Designing an antibody Fv against a single-stranded DNA-binding protein

The target was the single-stranded DNA-binding protein from Crocinitomicaceae.

Target sequence: MRIQQMNHVNLIGQMSSEPTFVEAGGKKIARFSLSTKETYLDEEGNTKDTKNWHSITAWGRWVPILEQLGTKGQALAIEGRLKSRFYNTNGKRQSFTEIEINDLVIL

Starting Fv, numbered sequentially along each chain: VH: EVKLLESGGGLVKPGGSLKLSCTASGITLKNKLMSWVRQIPEKRLEWVASITAFGSTTYPDSVAGRFTISRDNVRNILYLQMSSLRSEDTALYYCARLNGRNYWGQGTLVTVSS VL: DIVMTQAAFSNPVTLGTSASISCRSTKSIVNEGGITLLYWYLQKPGQSPQLLIYQVSKRASGVPNRFSSSGSGTDFTLRISRVEAEDVGVYYCAQYKDSRPTFGGGTKLEIK

Here is the predicted structure of the unmutated complex.
Amino acid sequence: MRIQQMNHVNLIGQMSSEPTFVEAGGKKIARFSLSTKETYLDEEGNTKDTKNWHSITAWGRWVPILEQLGTKGQALAIEGRLKSRFYNTNGKRQSFTEIEINDLVIL
Amino acid sequence: EVKLLESGGGLVKPGGSLKLSCTASGITLKNKLMSWVRQIPEKRLEWVASITAFGSTTYPDSVAGRFTISRDNVRNILYLQMSSLRSEDTALYYCARLNGRNYWGQGTLVTVSS
Amino acid sequence: DIVMTQAAFSNPVTLGTSASISCRSTKSIVNEGGITLLYWYLQKPGQSPQLLIYQVSKRASGVPNRFSSSGSGTDFTLRISRVEAEDVGVYYCAQYKDSRPTFGGGTKLEIK
């Protein structure tokens, strides 16, 4: 029996950085940070806010859209998938998680 | 605070050349779409050049082959090299960021006259 | 190229009344993200254009809510309720689809 695997992310938040643009392997790529604010109750029942920052990567048709419309504070809804990116720094392997978008809505 | 300051305008004869500069502060020009837009006083605005985040350049037919947009990312300056100038190129030339937050300089006047 | 067309003059308006300025494009100005890339600028005498409206209906920072804009497809309208003396100038529509901007010829707003 084989289990179907899933990798799916939906976020609604604000751009917390202006996009940067990189060309790698013949692909034009846009990268930016998206912040999401979440509200929860602490141990004592007080309302608290927390903010998370997410690294977003876009390519293809989204790149010119982000070049045209991307700015700090812009509200976005995104759908995408988690992706681990690896790189070496002087013999040390390092990684971080980014979200590669499939779809983007300017809000 | 973002400031765009154009310079290099002046009087030039038809067929001549001129290089405009736009010094930017409060914004880094690297990896940004930047444009030049010109205006005959109190007349139509006309886009004349753009440089993309990736360094690709675009121009309308009216100036293609005569104008070249470029930027110096170290000095944070946008350029417009104009050649084979004609009387119809007489205009106030604006350095502008037309996307995201919108920023315009105050313009530099180019006069092409005998 | 996409041509933006405006009338050169609005009818002169009395202070405190409403004005409307029309703009028409020769082609759709909707990008692949579904955003209509229509912009409105005011240029006051001796000044650079200043952004009023972006993406058809969103007001730029500091723009009073008496400015509004609507439209779809190829037809767009800027409306100014309660026109004030400071609103005098030339209003330009512009489209930025495909990073090849084009501007309307401008509509001059005049006060009676």

All structures and binding outcomes here are predictions, and experiments might show something different.

The first variant was VL I35->V/Y96->T. In CDR-L1, I35 lay against target L69 and I106, while Y96 in CDR-L3 only grazed target Q68. The variant was predicted to bind better and became the template. Valine kept the same hydrophobic partners, threonine had no stable contact, and hydrogen bonds appeared from VL N31 to target Q68 and VL Q55 to target Q74. Smaller side chains may have let VL settle more favorably.

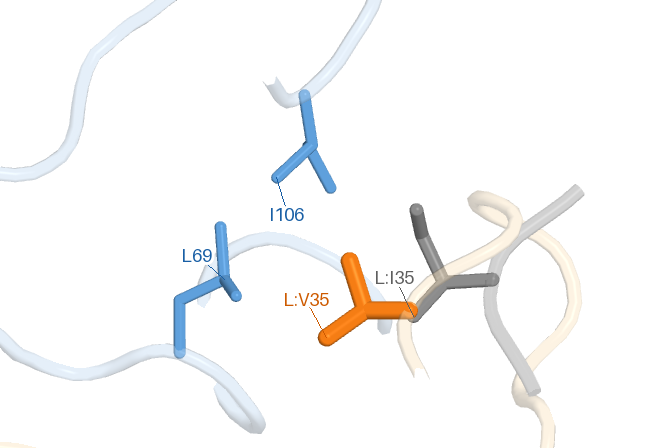
VL I35->V, with the old side chain in gray, the new one in orange, and target L69 and I106 in blue. Each close-up shows one of several predicted models, with close polar atoms joined by dashes; some don't hold up in repeat predictions, and the text doesn't count them.

Next came VH R101->Y with VL V35->I. The arginine had brushed target T71, and the valine rested on target L69 and I106. Modelling indicated impaired binding, so the template stayed. No reliable pose emerged to show which change was responsible.

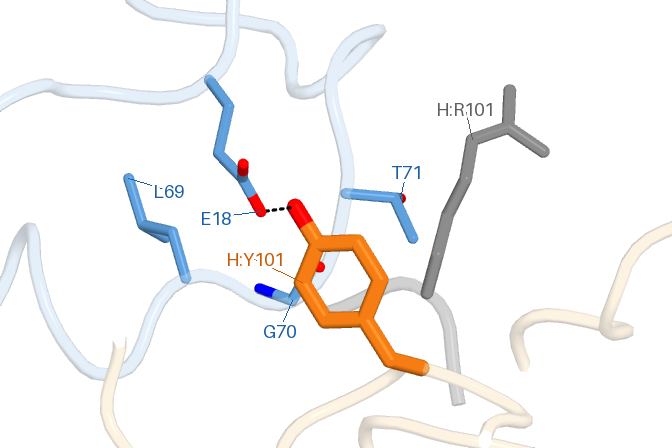
VH R101->Y beside target E18, L69, G70 and T71.

VH G100->L was paired with VL L37->R. Both original residues lightly touched target Q68, and the glycine also skirted target G70 and T71. Predicted binding went down sharply. The complex could not be placed with confidence, though added bulk or a partly buried charge near the target helix could be costly.

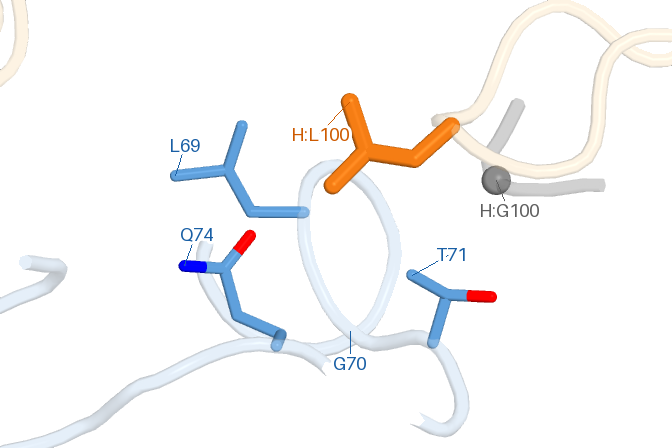
VH G100->L beside target L69, G70, T71 and Q74.

Another variant combined VH N99->M with VL E32->Q/K58->M. N99 sat against target Q68 and hydrogen-bonded to its backbone, E32 leaned on target I65, and K58 scarcely reached target Q74 and L107. The computed strength of binding shrank. There was no dependable pose, but methionine's inability to replace the asparagine's hydrogen bond is one possible cause.

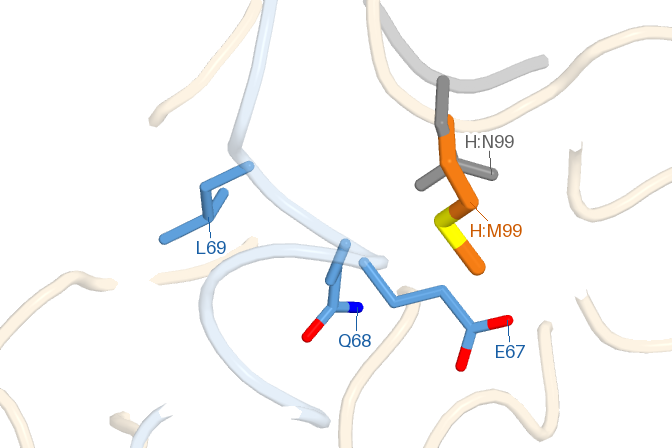
VH N99->M with target E67, Q68 and L69.

VH N99->R with VL E32->R put arginines at those same contacts with target Q68 and I65. Predicted affinity was far lower than the template's. The pose was again uncertain, so a poor fit for the long, positive side chains is only a guess.

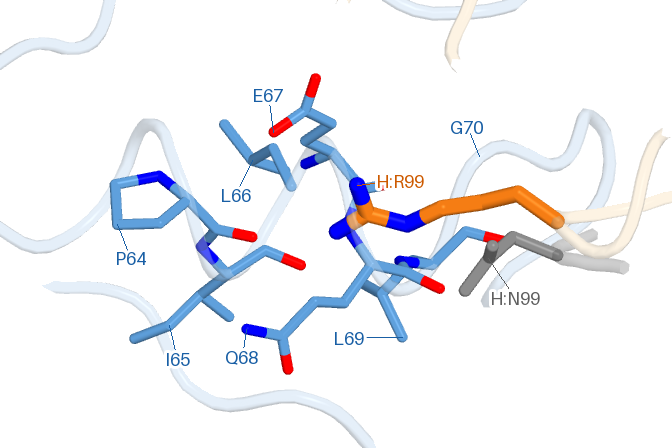
VH N99->R, laid onto the earlier design's pose, along target P64 to G70.

VH F54->W/N99->S changed that asparagine together with the CDR-H2 phenylalanine, which nestled among target F21, V22, K28 and V63. This variant was expected to bind far worse. No convincing pose was found. Tryptophan may have been too large for the patch, or serine too short to reach the target Q68 backbone.

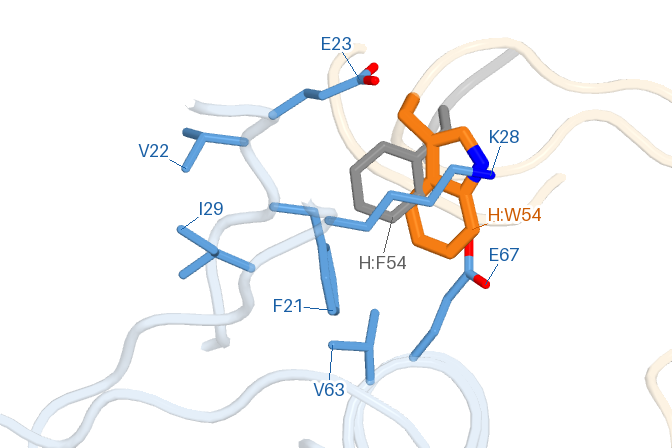
VH F54->W among target F21, V22, K28 and V63.

VL G33->A/V35->P altered CDR-L1, where glycine just reached target I65 and I106 and valine covered target L69 and I106. The model gave improved binding, and this became the template. A33 lay on target I65 and made a main-chain hydrogen bond with the backbone of target I106, a residue P35 still contacted. VL E32 gained a salt bridge to target R61, and the VL T96 backbone bonded to target Q68. VL N31 traded its bond to target Q68 for contact with L69, and VH K32 lost a salt bridge to target E18. Both changes restrict the backbone, which may have steadied the loop against the target strand.

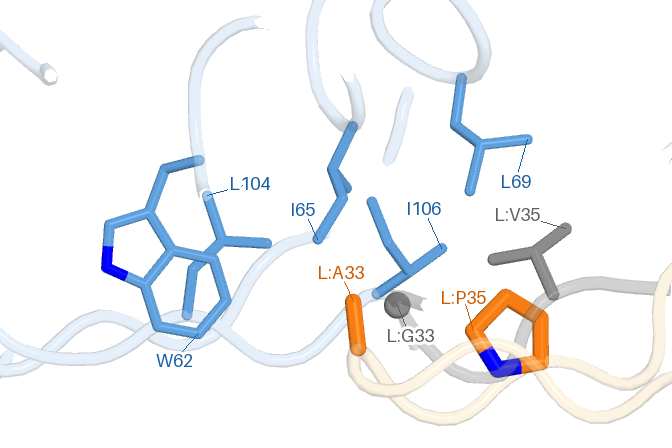
VL G33->A/V35->P with target W62, I65, L69, L104 and I106.

VL A33->M/P35->Y enlarged the residues now resting on target I65 and I106. Modelled binding went down. Methionine reached target R61, W62 and I65, and tyrosine spread over target I65, L69 and I106, bonding to the I106 backbone. However, the main-chain bond from position 33 disappeared, as did the VL E32 salt bridge and a bond from VH N99 to the target E67 backbone. The extra bulk probably shifted the Fv off these polar contacts.

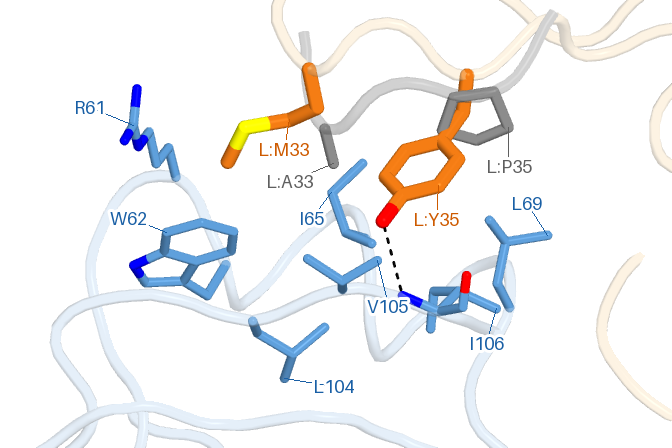
VL A33->M/P35->Y, with the old binder laid onto the new pose, near target R61, W62, I65, L69 and I106.

VH K32->P/F54->Y came with VL L37->V. K32 was marginally in touch with target E18 and E67, F54 occupied the patch around target F21, and L37 contacted target L69. The predicted strength of binding shrank greatly. Proline had no lasting contact, valine still met L69, and tyrosine added hydrogen bonds to the backbone of target V22 and I29. These contacts do not explain the loss, although proline might have strained CDR-H1.

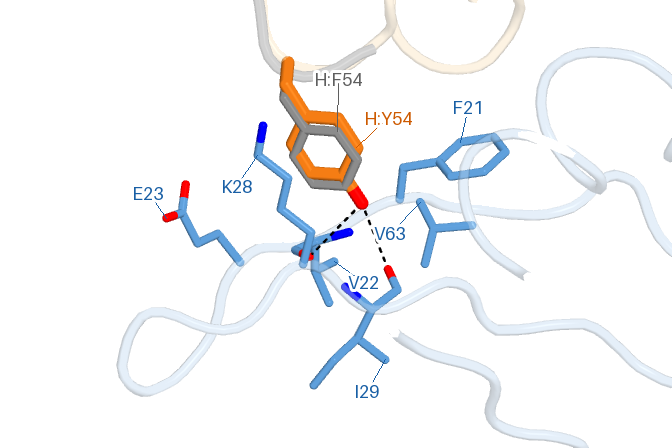
VH F54->Y among target F21, V22, K28, I29 and V63.

VL E32->P/L37->T replaced the glutamate that paired with target R61 and touched I65, along with the leucine on target L69. Computed affinity fell far below the template's. No trustworthy pose resulted, but removing the charge and trimming a hydrophobic side chain could both have hurt.

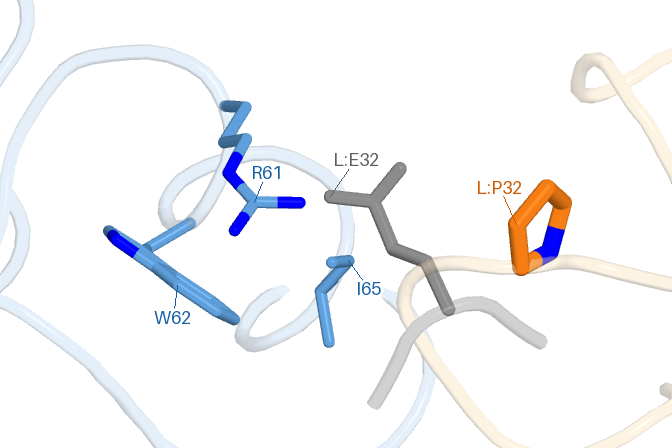
VL E32->P beside target R61, W62 and I65.

In CDR-L3, VL T96->S/S99->T exchanged a threonine hydrogen-bonded to target Q68 and a serine that only grazed it. The variant was predicted to bind about equally, and the template was retained. S96 preserved the bonds, suggesting that the threonine's methyl group was dispensable. T99 leaned on target Q68, while VH N31 lost its bond to the target F21 backbone and VL N31 left target L69.

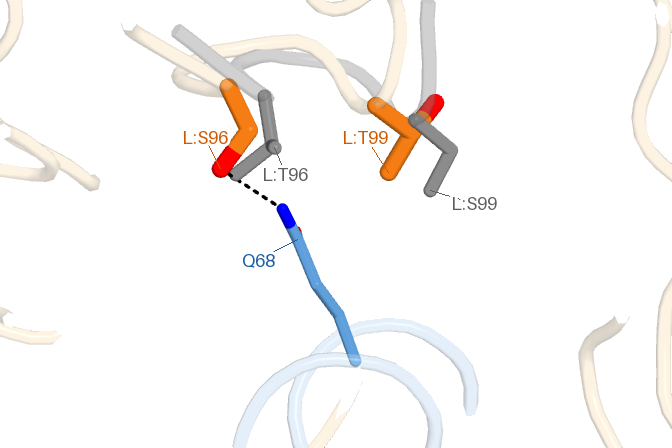
VL T96->S/S99->T around target Q68.

VH T52->S/A53->G was combined with VL S99->E. A53 lay on target F21 and bonded through its backbone to target E67, while T52 and S99 had only glancing contact with target E67 and Q68, respectively. Modelling showed severely impaired binding. S52 remained peripheral, and glycine kept the backbone bond but lost F21, to which VH N31 also stopped bonding. E99 sat near target E67, so charge repulsion may have compounded the lost packing.

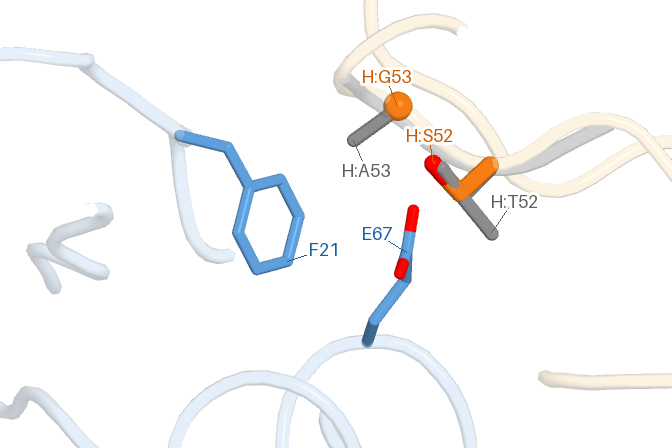
VH T52->S/A53->G with target F21 and E67.

VL I29->L/N31->H/P35->V followed. I29 had no persistent target contact, N31 touched target L69, and P35 touched target I106. Predicted binding went up, making this the template. L29 stayed out of contact, histidine settled on target I65, and valine kept I106. VH R97 gained a bond to the target E67 backbone as VH N99 switched from there to target Q68, and VH N31 packed against target F21. VL E32 left target I65, and VL L37 left target L69. The benefit may reflect a reseating of both chains and cannot be assigned to one change.

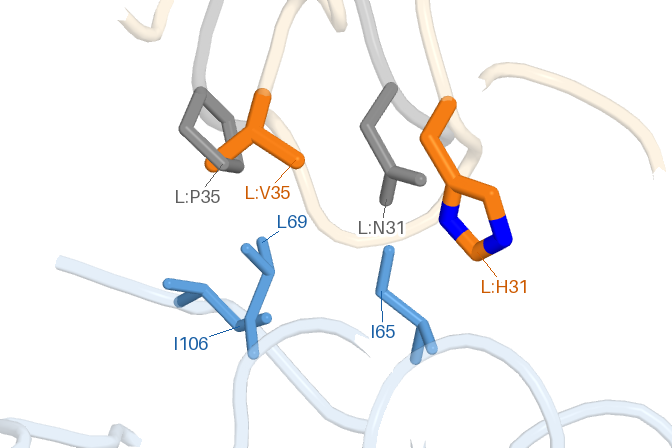
VL N31->H/P35->V with target I65, L69 and I106.

VH G100->M with VL H31->L replaced a glycine at the fringe of target Q68 and L69 and the histidine on target I65. The modelled strength of binding shrank. Methionine reached target T71 and CDR-L1 gained hydrophobic contacts elsewhere, but leucine found no steady partner. VH R97 and N99 lost their bonds to target E67 and Q68, which perhaps outweighed the added packing.

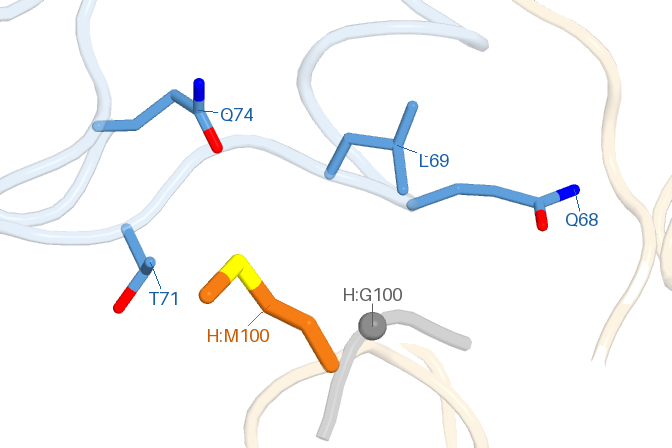
VH G100->M beside target Q68, L69, T71 and Q74.

VH N31->D was paired with VL V30->L. The asparagine lay against target F21 and bonded to its backbone, whereas the valine had no regular contact. Predicted affinity was lower than the template's. Aspartate kept those interactions and added target T20, leucine stayed clear, and an unfavorable approach of VL E32 to target D103 disappeared. The contacts leave this result unexplained.

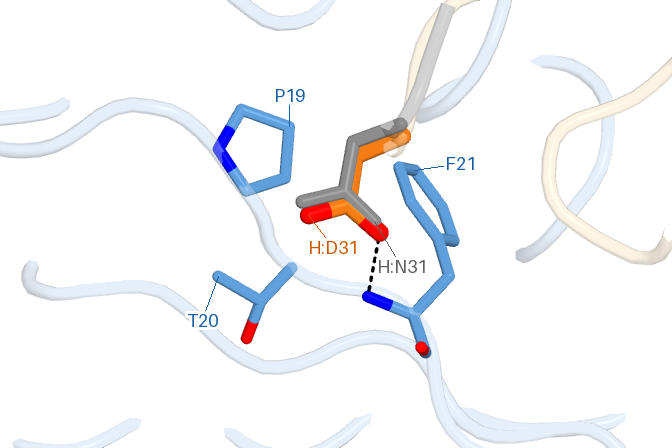
VH N31->D beside target P19, T20 and F21.

VH T52->I with VL H31->Y changed the threonine skimming target E67 and the histidine on target I65. The variant was predicted to bind far worse. Isoleucine pressed on E67, and tyrosine contacted target I65 and L69 and bonded to Q68. Meanwhile VH L33 lost target E67, VH N99 lost its bond to target Q68, and VL E32 no longer packed against target R61. The larger residues may have displaced better contacts than they supplied.

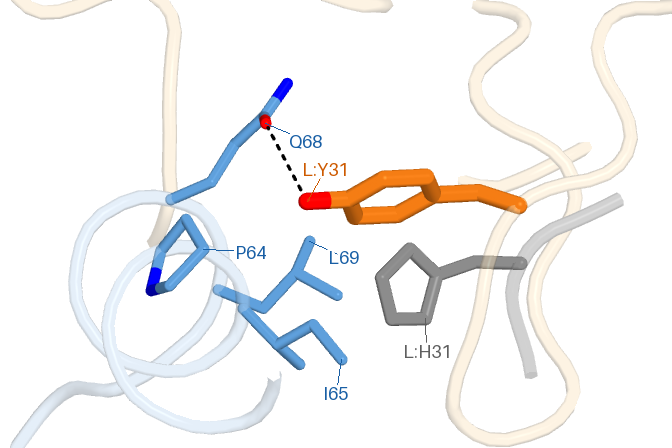
VL H31->Y with target P64, I65, Q68 and L69.

The best design was therefore VL I29->L/N31->H/G33->A/I35->V/Y96->T, with VH unchanged. It was predicted to bind far better than the starting Fv, with moderate confidence in the modelled interface.

Final Fv: VH: EVKLLESGGGLVKPGGSLKLSCTASGITLKNKLMSWVRQIPEKRLEWVASITAFGSTTYPDSVAGRFTISRDNVRNILYLQMSSLRSEDTALYYCARLNGRNYWGQGTLVTVSS VL: DIVMTQAAFSNPVTLGTSASISCRSTKSLVHEAGVTLLYWYLQKPGQSPQLLIYQVSKRASGVPNRFSSSGSGTDFTLRISRVEAEDVGVYYCAQTKDSRPTFGGGTKLEIK

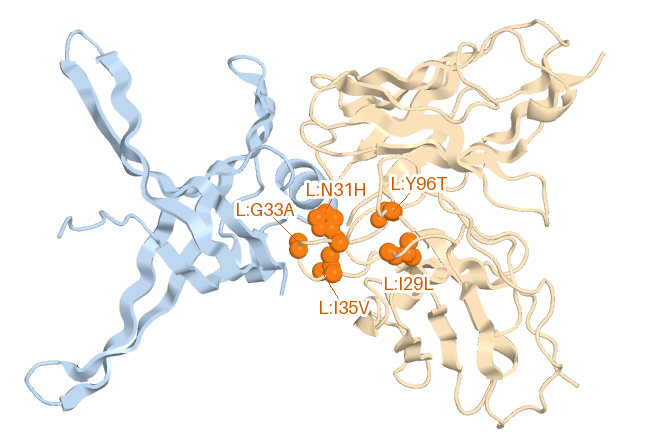
The whole final complex, with the target in pale blue, the Fv in pale orange and side chains that differ from the start as orange spheres.

The predictions favored a binder that held target E67 and Q68 with hydrogen bonds and covered the hydrophobic patches on either side. Those bonds came from VH R97, VH N99, the VH A53 backbone and a small hydroxyl residue, threonine or serine, at VL 96. On the target F21 side, the favored arrangement kept VH N31, A53 and the plain aromatic ring of F54. Around target I65 and I106, it had histidine at VL 31, alanine at 33, a compact valine or proline at 35 and leucine at 37, with VL E32 pairing with target R61.

The predictions disfavored bulk at VH 100 or VL 33 and 35, an acidic residue near target E67, and replacement of VH F54, VH N99, VL E32 or VL L37. Since every variant carried several changes, these preferences remain inferences. Added packing repeatedly failed to improve predicted binding when existing hydrogen bonds were lost along with it.